User: The target is a PLAT domain-containing protein from Brevibacillus laterosporus.

Target sequence: MVTAYIYALTITTADVEDAGTNSNIYAQLIGTGGSSPQVLLDRPGYNDFERGATDTYYISADQNLGTITSIKMYTDGTGYKPGWFPTFFKVEHNASTWNFLNGQWVGVNGSQTFYPYPIP

Starting nanobody, numbered sequentially along the chain: QVQLQESGGGLVQAGGSLRLSCAASGSTSNIIAMGWYRQAPGKLRELVAAILENIYPFYADSVKGRFTISRDNAKNTVYLQMNSLKAEDTAVYYCNALVEESRRYRHYWGQGTQVTVSS

Predicted complex (target, then binder):
Amino acid sequence: MVTAYIYALTITTADVEDAGTNSNIYAQLIGTGGSSPQVLLDRPGYNDFERGATDTYYISADQNLGTITSIKMYTDGTGYKPGWFPTFFKVEHNASTWNFLNGQWVGVNGSQTFYPYPIP
Amino acid sequence: QVQLQESGGGLVQAGGSLRLSCAASGSTSNIIAMGWYRQAPGKLRELVAAILENIYPFYADSVKGRFTISRDNAKNTVYLQMNSLKAEDTAVYYCNALVEESRRYRHYWGQGTQVTVSS
């Protein structure tokens, strides 16, 4: 029997002008025990990452990732509004929570990989 | 609903110092982070410094070593000590609170305080 390890990733987009994005946004969780697959953060029929929104996505891993040390984020910089200002990232698994901050606009000039800053 | 009141901005010569204050009021029990953003004319708003869970400070690289954030939990007030100010620090500085509301995280903003650094 294969055990799936389900992580919740919650992302807050700043409530400032033009902070939301139409770009495709991908995430990969990186922990002491391994990494998740890279996944597209998409809910069909829903406008992901709108200004001021808090959006939650579930990421499955085939092993326990241990302590989450980073999130590899990728925007492809596409769409009508490619710039994005995400500010807060929370990863949850069982009773464990890991928080991350970002203070920069991303994807304004095209595709970009970025890593929110982990908070102890 | 959270309300934020900034103070302490003004005009200062390069190399000088300012201390910004921001008092939070209203429904403050679920504030998980407070901090400062800034916006110069024609530029996008950027994070300057934040303090998470009243313990963990974060600083943008451009201000690290020059700015210090601190919080007085009894007063729900955050302070930004800005030393060795440079012309590029000129901006409107906005206090921000990140509040957990059920399954959502919401930013609240102050009205902004102008910091002008002259040579």
């Amino acid at each position: 029997m294969v055990t799936a390890y389900i992580y919740a990733l919650t992302i807050t987009t700043a409530d400032v002008e033009d902070a939301g994005t139409n770009s495709n946004i991908y995430a990969q969780l990186i922990g002491t025990g391994g990494s998740s697959p890279q996944v597209l953060l998409d809910r069909p029929g829903y406008n992901d990452f709108e200004r001021g929104a808090t959006d939650t996505y579930y990421i499955s891993a085939d092993q326990n990732l241990g302590t989450i040390t980073s999130i590899k984020m990728y925007t492809d910089g596409t769409g009508y509004k490619p710039g994005w200002f995400p500010t807060f990232f929370k990863v949850e698994h069982n009773a464990s929570t890991w928080n991350f901050l970002n203070g920069q606009w991303v994807g304004v000039n095209g595709s970009q990989t970025f890593y929110p800053y982990p908070i102890p | 609903q959270v309300q934020l009141q900034e103070s302490g901005g003004g005009l200062v010569q390069a190399g000088g110092s300012l201390r910004l204050s921001c008092a939070a009021s209203g429904s403050t029990s679920n504030i998980i982070a407070m901090g400062w953003y800034r916006q110069a004319p024609g530029k996008l708003r950027e994070l300057v410094a934040a303090i998470l869970e009243n313990i963990y400070p974060f600083y943008a690289d451009s201000v690290k070593g020059r700015f210090t954030i601190s919080r007085d939990n009894a007063k729900n007030t955050v302070y930004l000590q800005m030393n060795s100010l440079k012309a590029e620090d000129t901006a409107v500085y906005y206090c921000n609170a990140l509040v957990e509301e059920s399954r959502r995280y919401r930013h609240y903003w102050g009205q902004g305080t102008q910091v002008t650094v002259s040579s």

Expert: All structures and binding effects here are computed predictions, not measurements.

User: What does L52W do to the nanobody?

Expert: L52, in CDR2, lies against the target's N99 and I119. Tryptophan is predicted to impair binding, so the starting sequence remains the template. The mutant has no reliable bound pose, perhaps because the indole is too bulky for this spot.

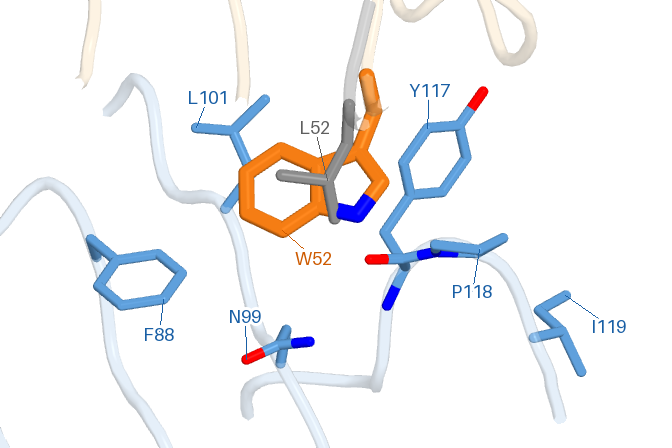
L52W near target F88, N99, L101 and Y117 to I119, with the old side chain gray, the new one orange and target residues blue. Throughout, dashed lines are the polar contacts of just the one model drawn; the text follows the consensus of the predictions, so the two can differ.

User: What about N54G?

Expert: N54, also in CDR2, has no lasting contact with the target. The replacement is predicted to improve binding, and this mutant becomes the template. Glycine makes no contact either, but the binder's L52 and Y56 trade target I119 and P120 for Y117 and P118, respectively. Glycine's backbone freedom may let the loop settle differently.

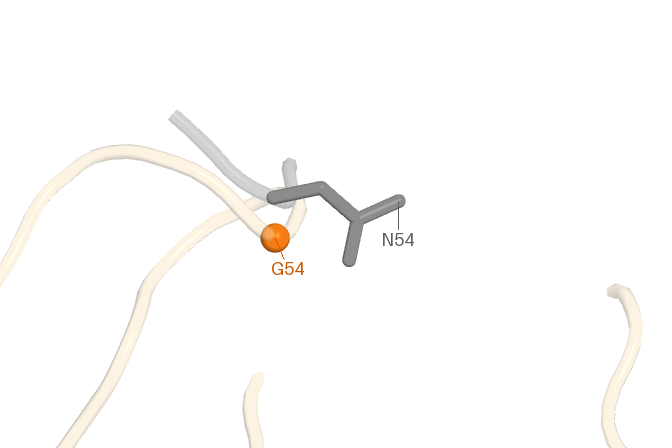
N54G, with no target residue close enough to be drawn.

User: How does H107Y fare?

Expert: H107, in CDR3, rests on target T87 and hydrogen-bonds to it. Tyrosine is predicted to impair binding sharply, and the template is unchanged. No dependable pose emerges, so the larger ring may be hard to accommodate with the loop as it sits in this template.

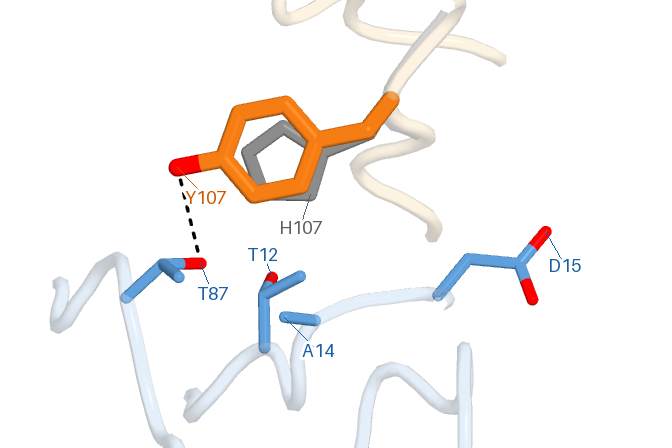
H107Y beside target T12, A14, D15 and T87.

User: And Y56S?

Expert: Y56, in CDR2, leans on Y117 and P118 near the target's C-terminus. Serine is predicted to impair binding greatly and is dropped. The binder's placement becomes uncertain, plausibly because so small a side chain cannot cover those rings.

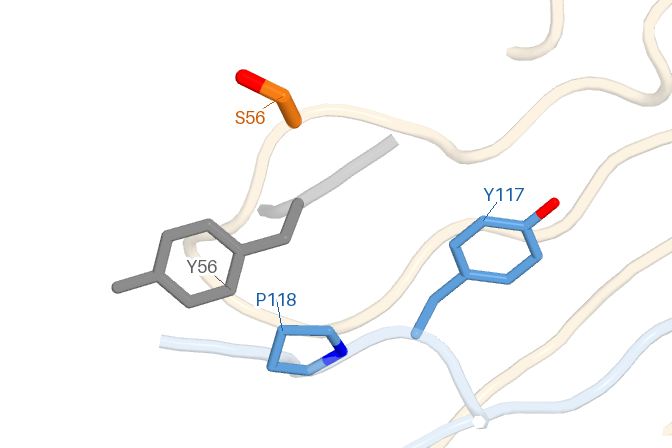
Y56S with target Y117 and P118.

User: What happens with F58G+Y105K?

Expert: F58, in CDR2, contacts target L101 and Y117. Y105, in CDR3, covers target T10, T12 and F88 and hydrogen-bonds to K90, while its backbone bonds to T54. The pair is predicted to impair binding severely, so neither is kept. The complex has no trustworthy pose. Both aromatic rings are gone and a positive charge arrives near target K90, but this mutant cannot separate those effects.

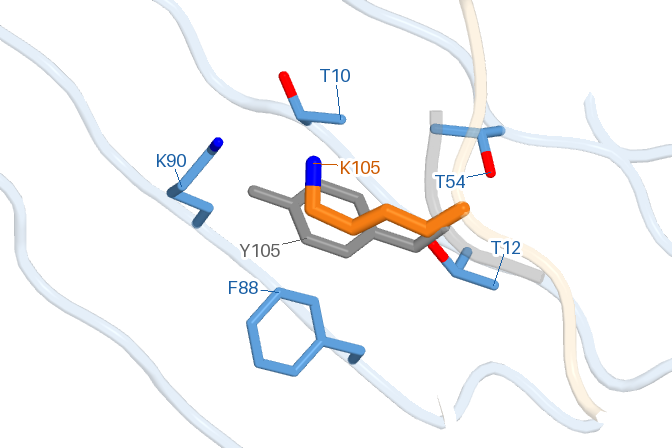
The Y105K replacement among target T10, T12, T54, F88 and K90.

User: What does E53L change?

Expert: E53, in CDR2, hydrogen-bonds to target N99. Leucine is predicted to impair binding, and glutamate stays. L53 cannot form that bond and finds no stable contact instead. The binder's L52 and Y56 also slip toward target I119 and P120, suggesting that the bond helps position the loop.

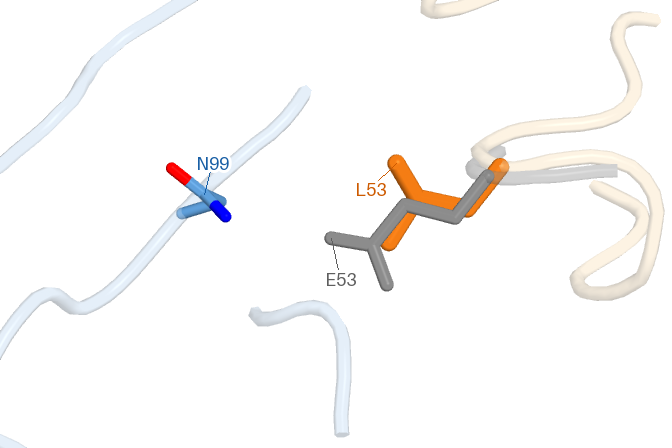
E53L next to target N99.

User: How about Y56L?

Expert: The template's Y56 still sits on target Y117 and P118. This replacement is predicted to impair binding and is set aside. Leucine only grazes target I119 and P120, and the binder's E53 loses its bond to N99. A branched aliphatic group seems an incomplete substitute for tyrosine here.

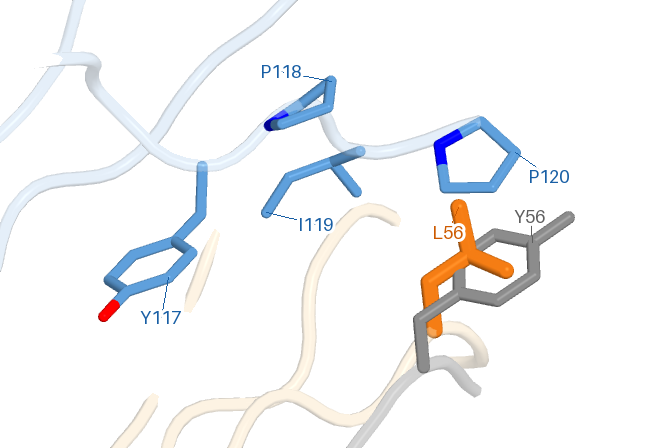
Y56L alongside target Y117, P118, I119 and P120.

User: What is the effect of A33I?

Expert: A33, in CDR1, makes no consistent target contact. Isoleucine is predicted to improve binding substantially, so the template now carries A33I+N54G. I33 reaches F88 and L101 on the target's strands, probably filling a hydrophobic space that alanine leaves open. The binder's framework adjusts too: Y37 moves from target F85 to V16, L47 picks up F85, and L44 leaves target P82 and W105 for E17.

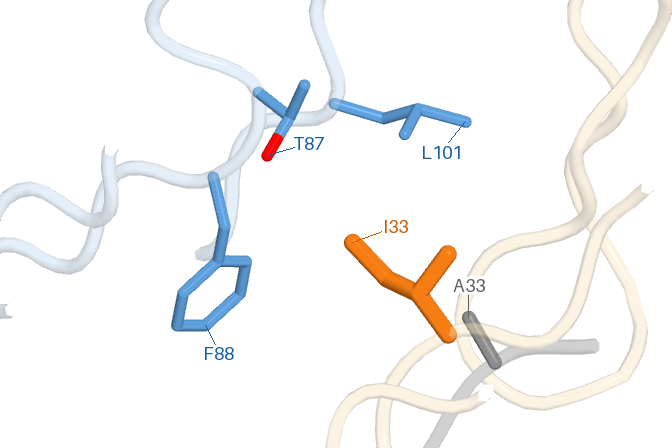
A33I facing target T87, F88 and L101.

User: And I33H+Y105E?

Expert: I33 touches target F88 and L101, while Y105 lies on target T10, T54 and F88 and hydrogen-bonds to K90. Together the replacements are predicted to impair binding heavily, and both are discarded. No convincing pose remains. Glutamate could in principle pair with target K90, but both changes put more polar groups beside F88, and either could be responsible.

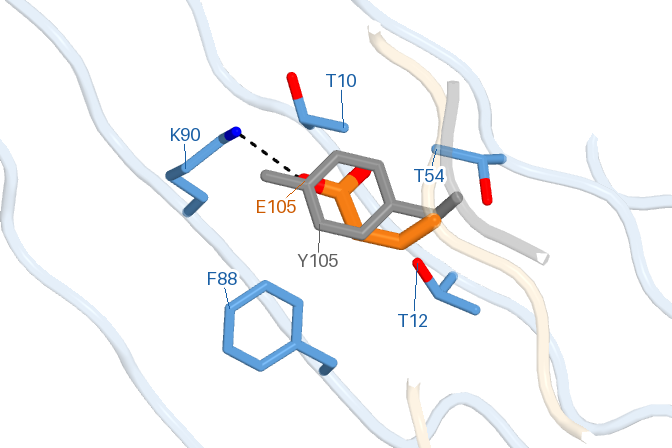
The Y105E replacement with target T10, T12, T54, F88 and K90.

User: What comes of S102G+H107Y?

Expert: S102, in CDR3, has no persistent target contact. H107 now lies against target A14, D15 and G52 and hydrogen-bonds to the backbone of T13 and G52. The combination is predicted to improve binding, and both replacements join the template.

G102 still makes no steady contact. Y107 hydrogen-bonds to target T12, T87 and the T13 backbone, and nestles against T13, A14, D15 and G52. Its hydroxyl-bearing ring suits this threonine-rich surface. Yet H107Y alone is strongly unfavorable on the earlier template, so A33I, S102G or both may let it fit. Neither new replacement can take sole credit.

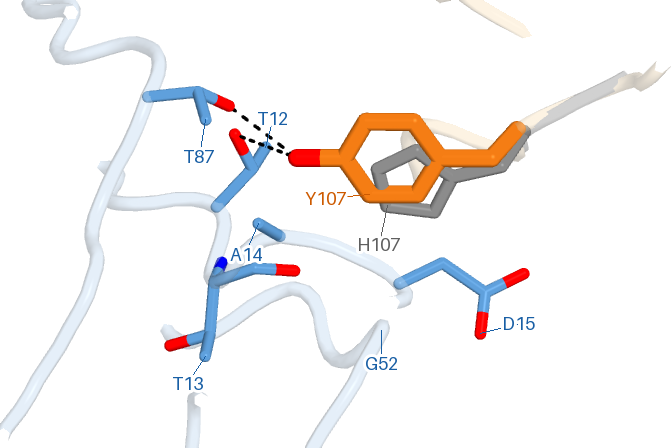
The H107Y replacement amid target T12 to D15, G52 and T87.

User: What does Y56F do?

Expert: Y56 continues to rest on target Y117 and P118. Removing its hydroxyl is predicted to impair binding markedly, so tyrosine stays. F56 meets target I119 and P120 instead, the pose shifts, and the framework's Y37, L44 and L47 lose target V16, E17 and F85. Y56 shows no hydrogen bond to the target, so the contacts do not explain why the hydroxyl matters so much.

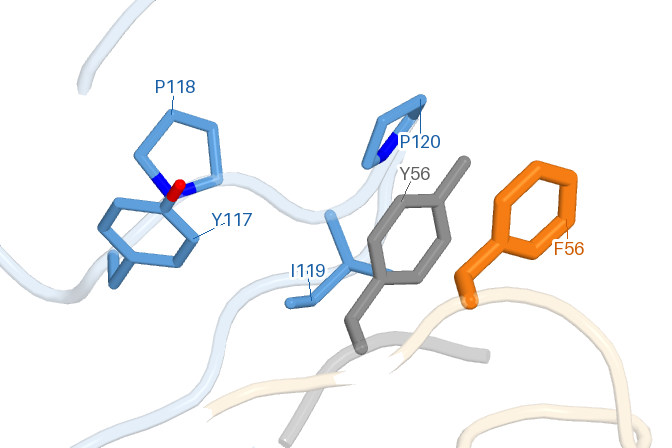
Y56F near target Y117, P118, I119 and P120.

User: How does L52F compare with the template?

Expert: L52 now fits among target F88, N99, L101 and Y117. Phenylalanine is predicted to impair binding and is not adopted. It keeps F88 and N99 but exchanges L101 and Y117 for I119, and the binder's E53 bond to N99 disappears. As with tryptophan, a bulky ring seems to fit less well than leucine.

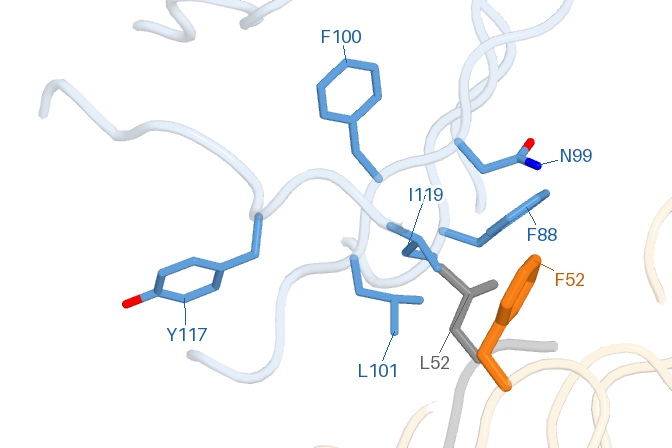
L52F with target F88, N99, F100, L101, Y117 and I119.

User: What about Y105K by itself?

Expert: Y105 spans target T10, T12, F88 and K90, with hydrogen bonds to K90 and, through its backbone, T54. Lysine is predicted to impair binding drastically, leaving the template as it is. The pose can no longer be assigned with confidence. Repulsion from K90 may contribute, but the mutant containing glutamate here also fares badly, so loss of the ring is a plausible shared cause.

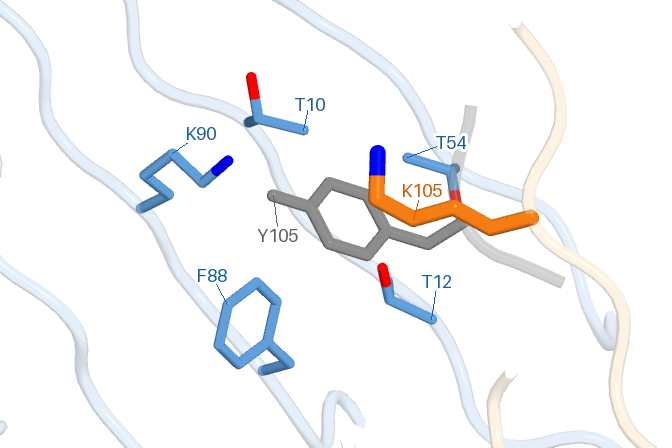
Y105K beside target T10, T12, T54, F88 and K90.

User: And P57V+F58L?

Expert: In CDR2, P57 only brushes target L101 and Y117, while F58 lies on L101 and G103. This mutant is predicted to impair binding by a wide margin and is not carried forward. V57 has no steady contact, L58 touches target L101 and Y117, and the binder's L52 loses F88 and N99. Losing proline's rigidity, phenylalanine's broad face or both may unsettle the loop.

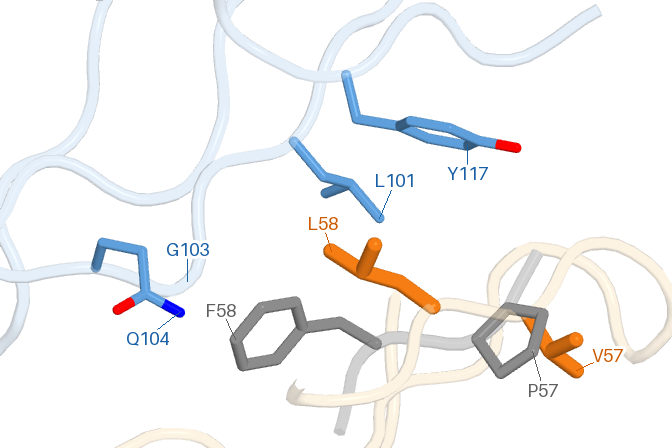
P57V+F58L near target L101, G103, Q104 and Y117.

User: What happens with L98F?

Expert: L98, in CDR3, sits against target T12 and F88. Phenylalanine is predicted to impair binding severely, so leucine is retained. The mutant lacks a well-defined pose, perhaps because the ring crowds a surface already shared with the binder's Y105.

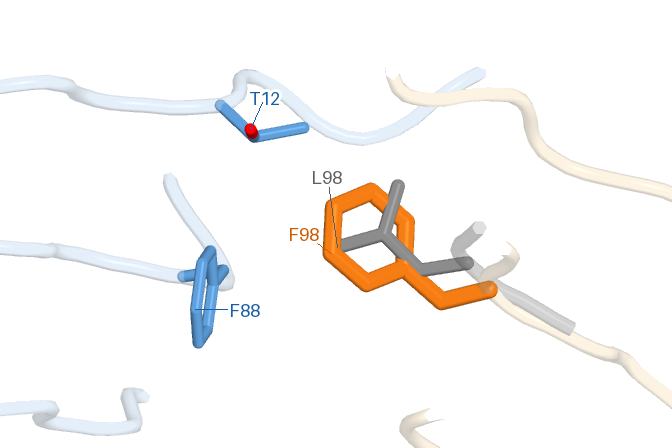
L98F facing target T12 and F88.

User: How does I51V fare?

Expert: I51, at the start of CDR2, makes only glancing contact with target L101. Valine is predicted to impair binding, and the template stands. V51 has no lasting contact, and the binder's L52 and Y56 lose target Y117 and P118. Isoleucine may mainly support the loop from within the nanobody.

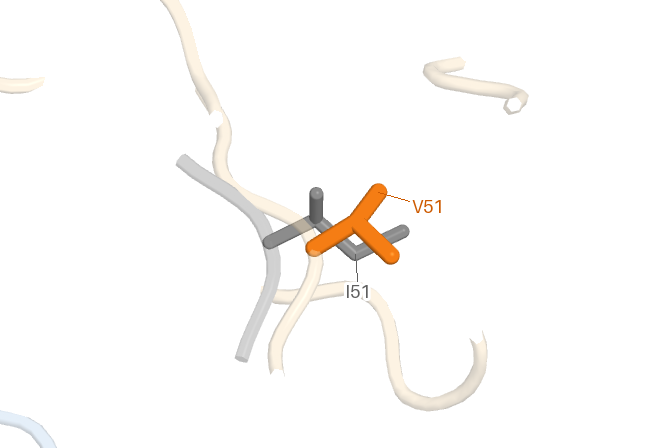
I51V, with no target residue near enough to be shown.

User: And L98I?

Expert: L98 again starts against target T12 and F88. Its isomer is predicted to impair binding strongly and is left out. I98 merely skims target T87 and F88, and the framework's Y37, L44 and L47 lose V16, E17 and F85. Since the volume is unchanged, shape probably matters: isoleucine branches closer to the backbone and may not reach as leucine does.

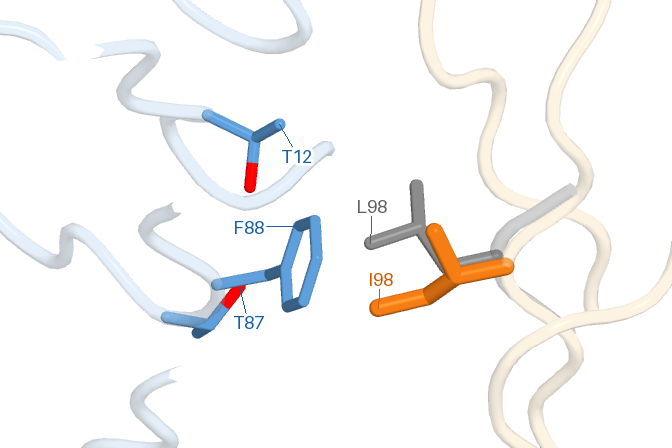
L98I with target T12, T87 and F88.

User: Which design is best overall?

Expert: A33I+N54G+S102G+H107Y is predicted to improve binding greatly over the starting nanobody, and its interface is modelled with confidence.

Its sequence is: QVQLQESGGGLVQAGGSLRLSCAASGSTSNIIIMGWYRQAPGKLRELVAAILEGIYPFYADSVKGRFTISRDNAKNTVYLQMNSLKAEDTAVYYCNALVEEGRRYRYYWGQGTQVTVSS

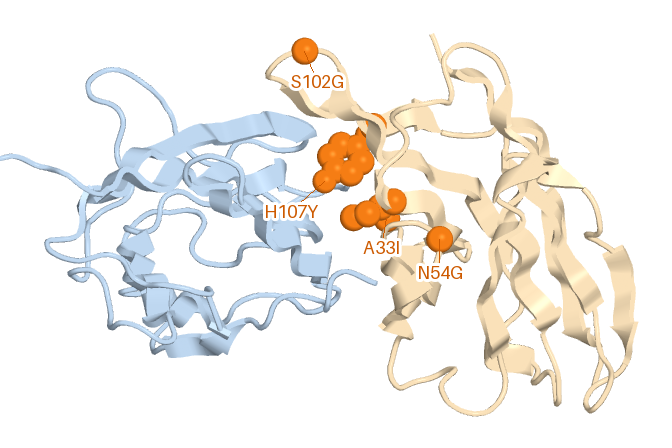
The final complex, with the target pale blue, the binder pale orange and side chains that differ from the start as orange spheres.

User: What does this target want from a binder?

Expert: The predictions favor well-fitted hydrophobic cover over the target's F88 and L101. Isoleucine at binder position 33 and leucine at 52 reach both, with leucine at 98 on F88 and phenylalanine at 58 on L101, though F58 is only ever replaced alongside another residue.

Around that patch they favor binder tyrosines: Y56 on target Y117 and P118, Y105 across T10, T12, F88 and K90, and Y107 bonding to T12, T13 and T87, this last only in the company of I33 and G102. The binder's E53 bonds to target N99, while I51 and G54 appear to help indirectly. The binder's E100 forms a salt bridge with target K90, and framework residues cover the target's V16, E17 and F85, but no mutant tests those binder positions.

The predictions disfavor aromatic bulk at binder positions 52 and 98, lysine at 105, and leucine in place of the hydrogen-bonding E53. Even close substitutes such as Y56F, L98I and I51V are expected to cost binding, so this surface seems to ask for particular shapes as well as the right general chemistry.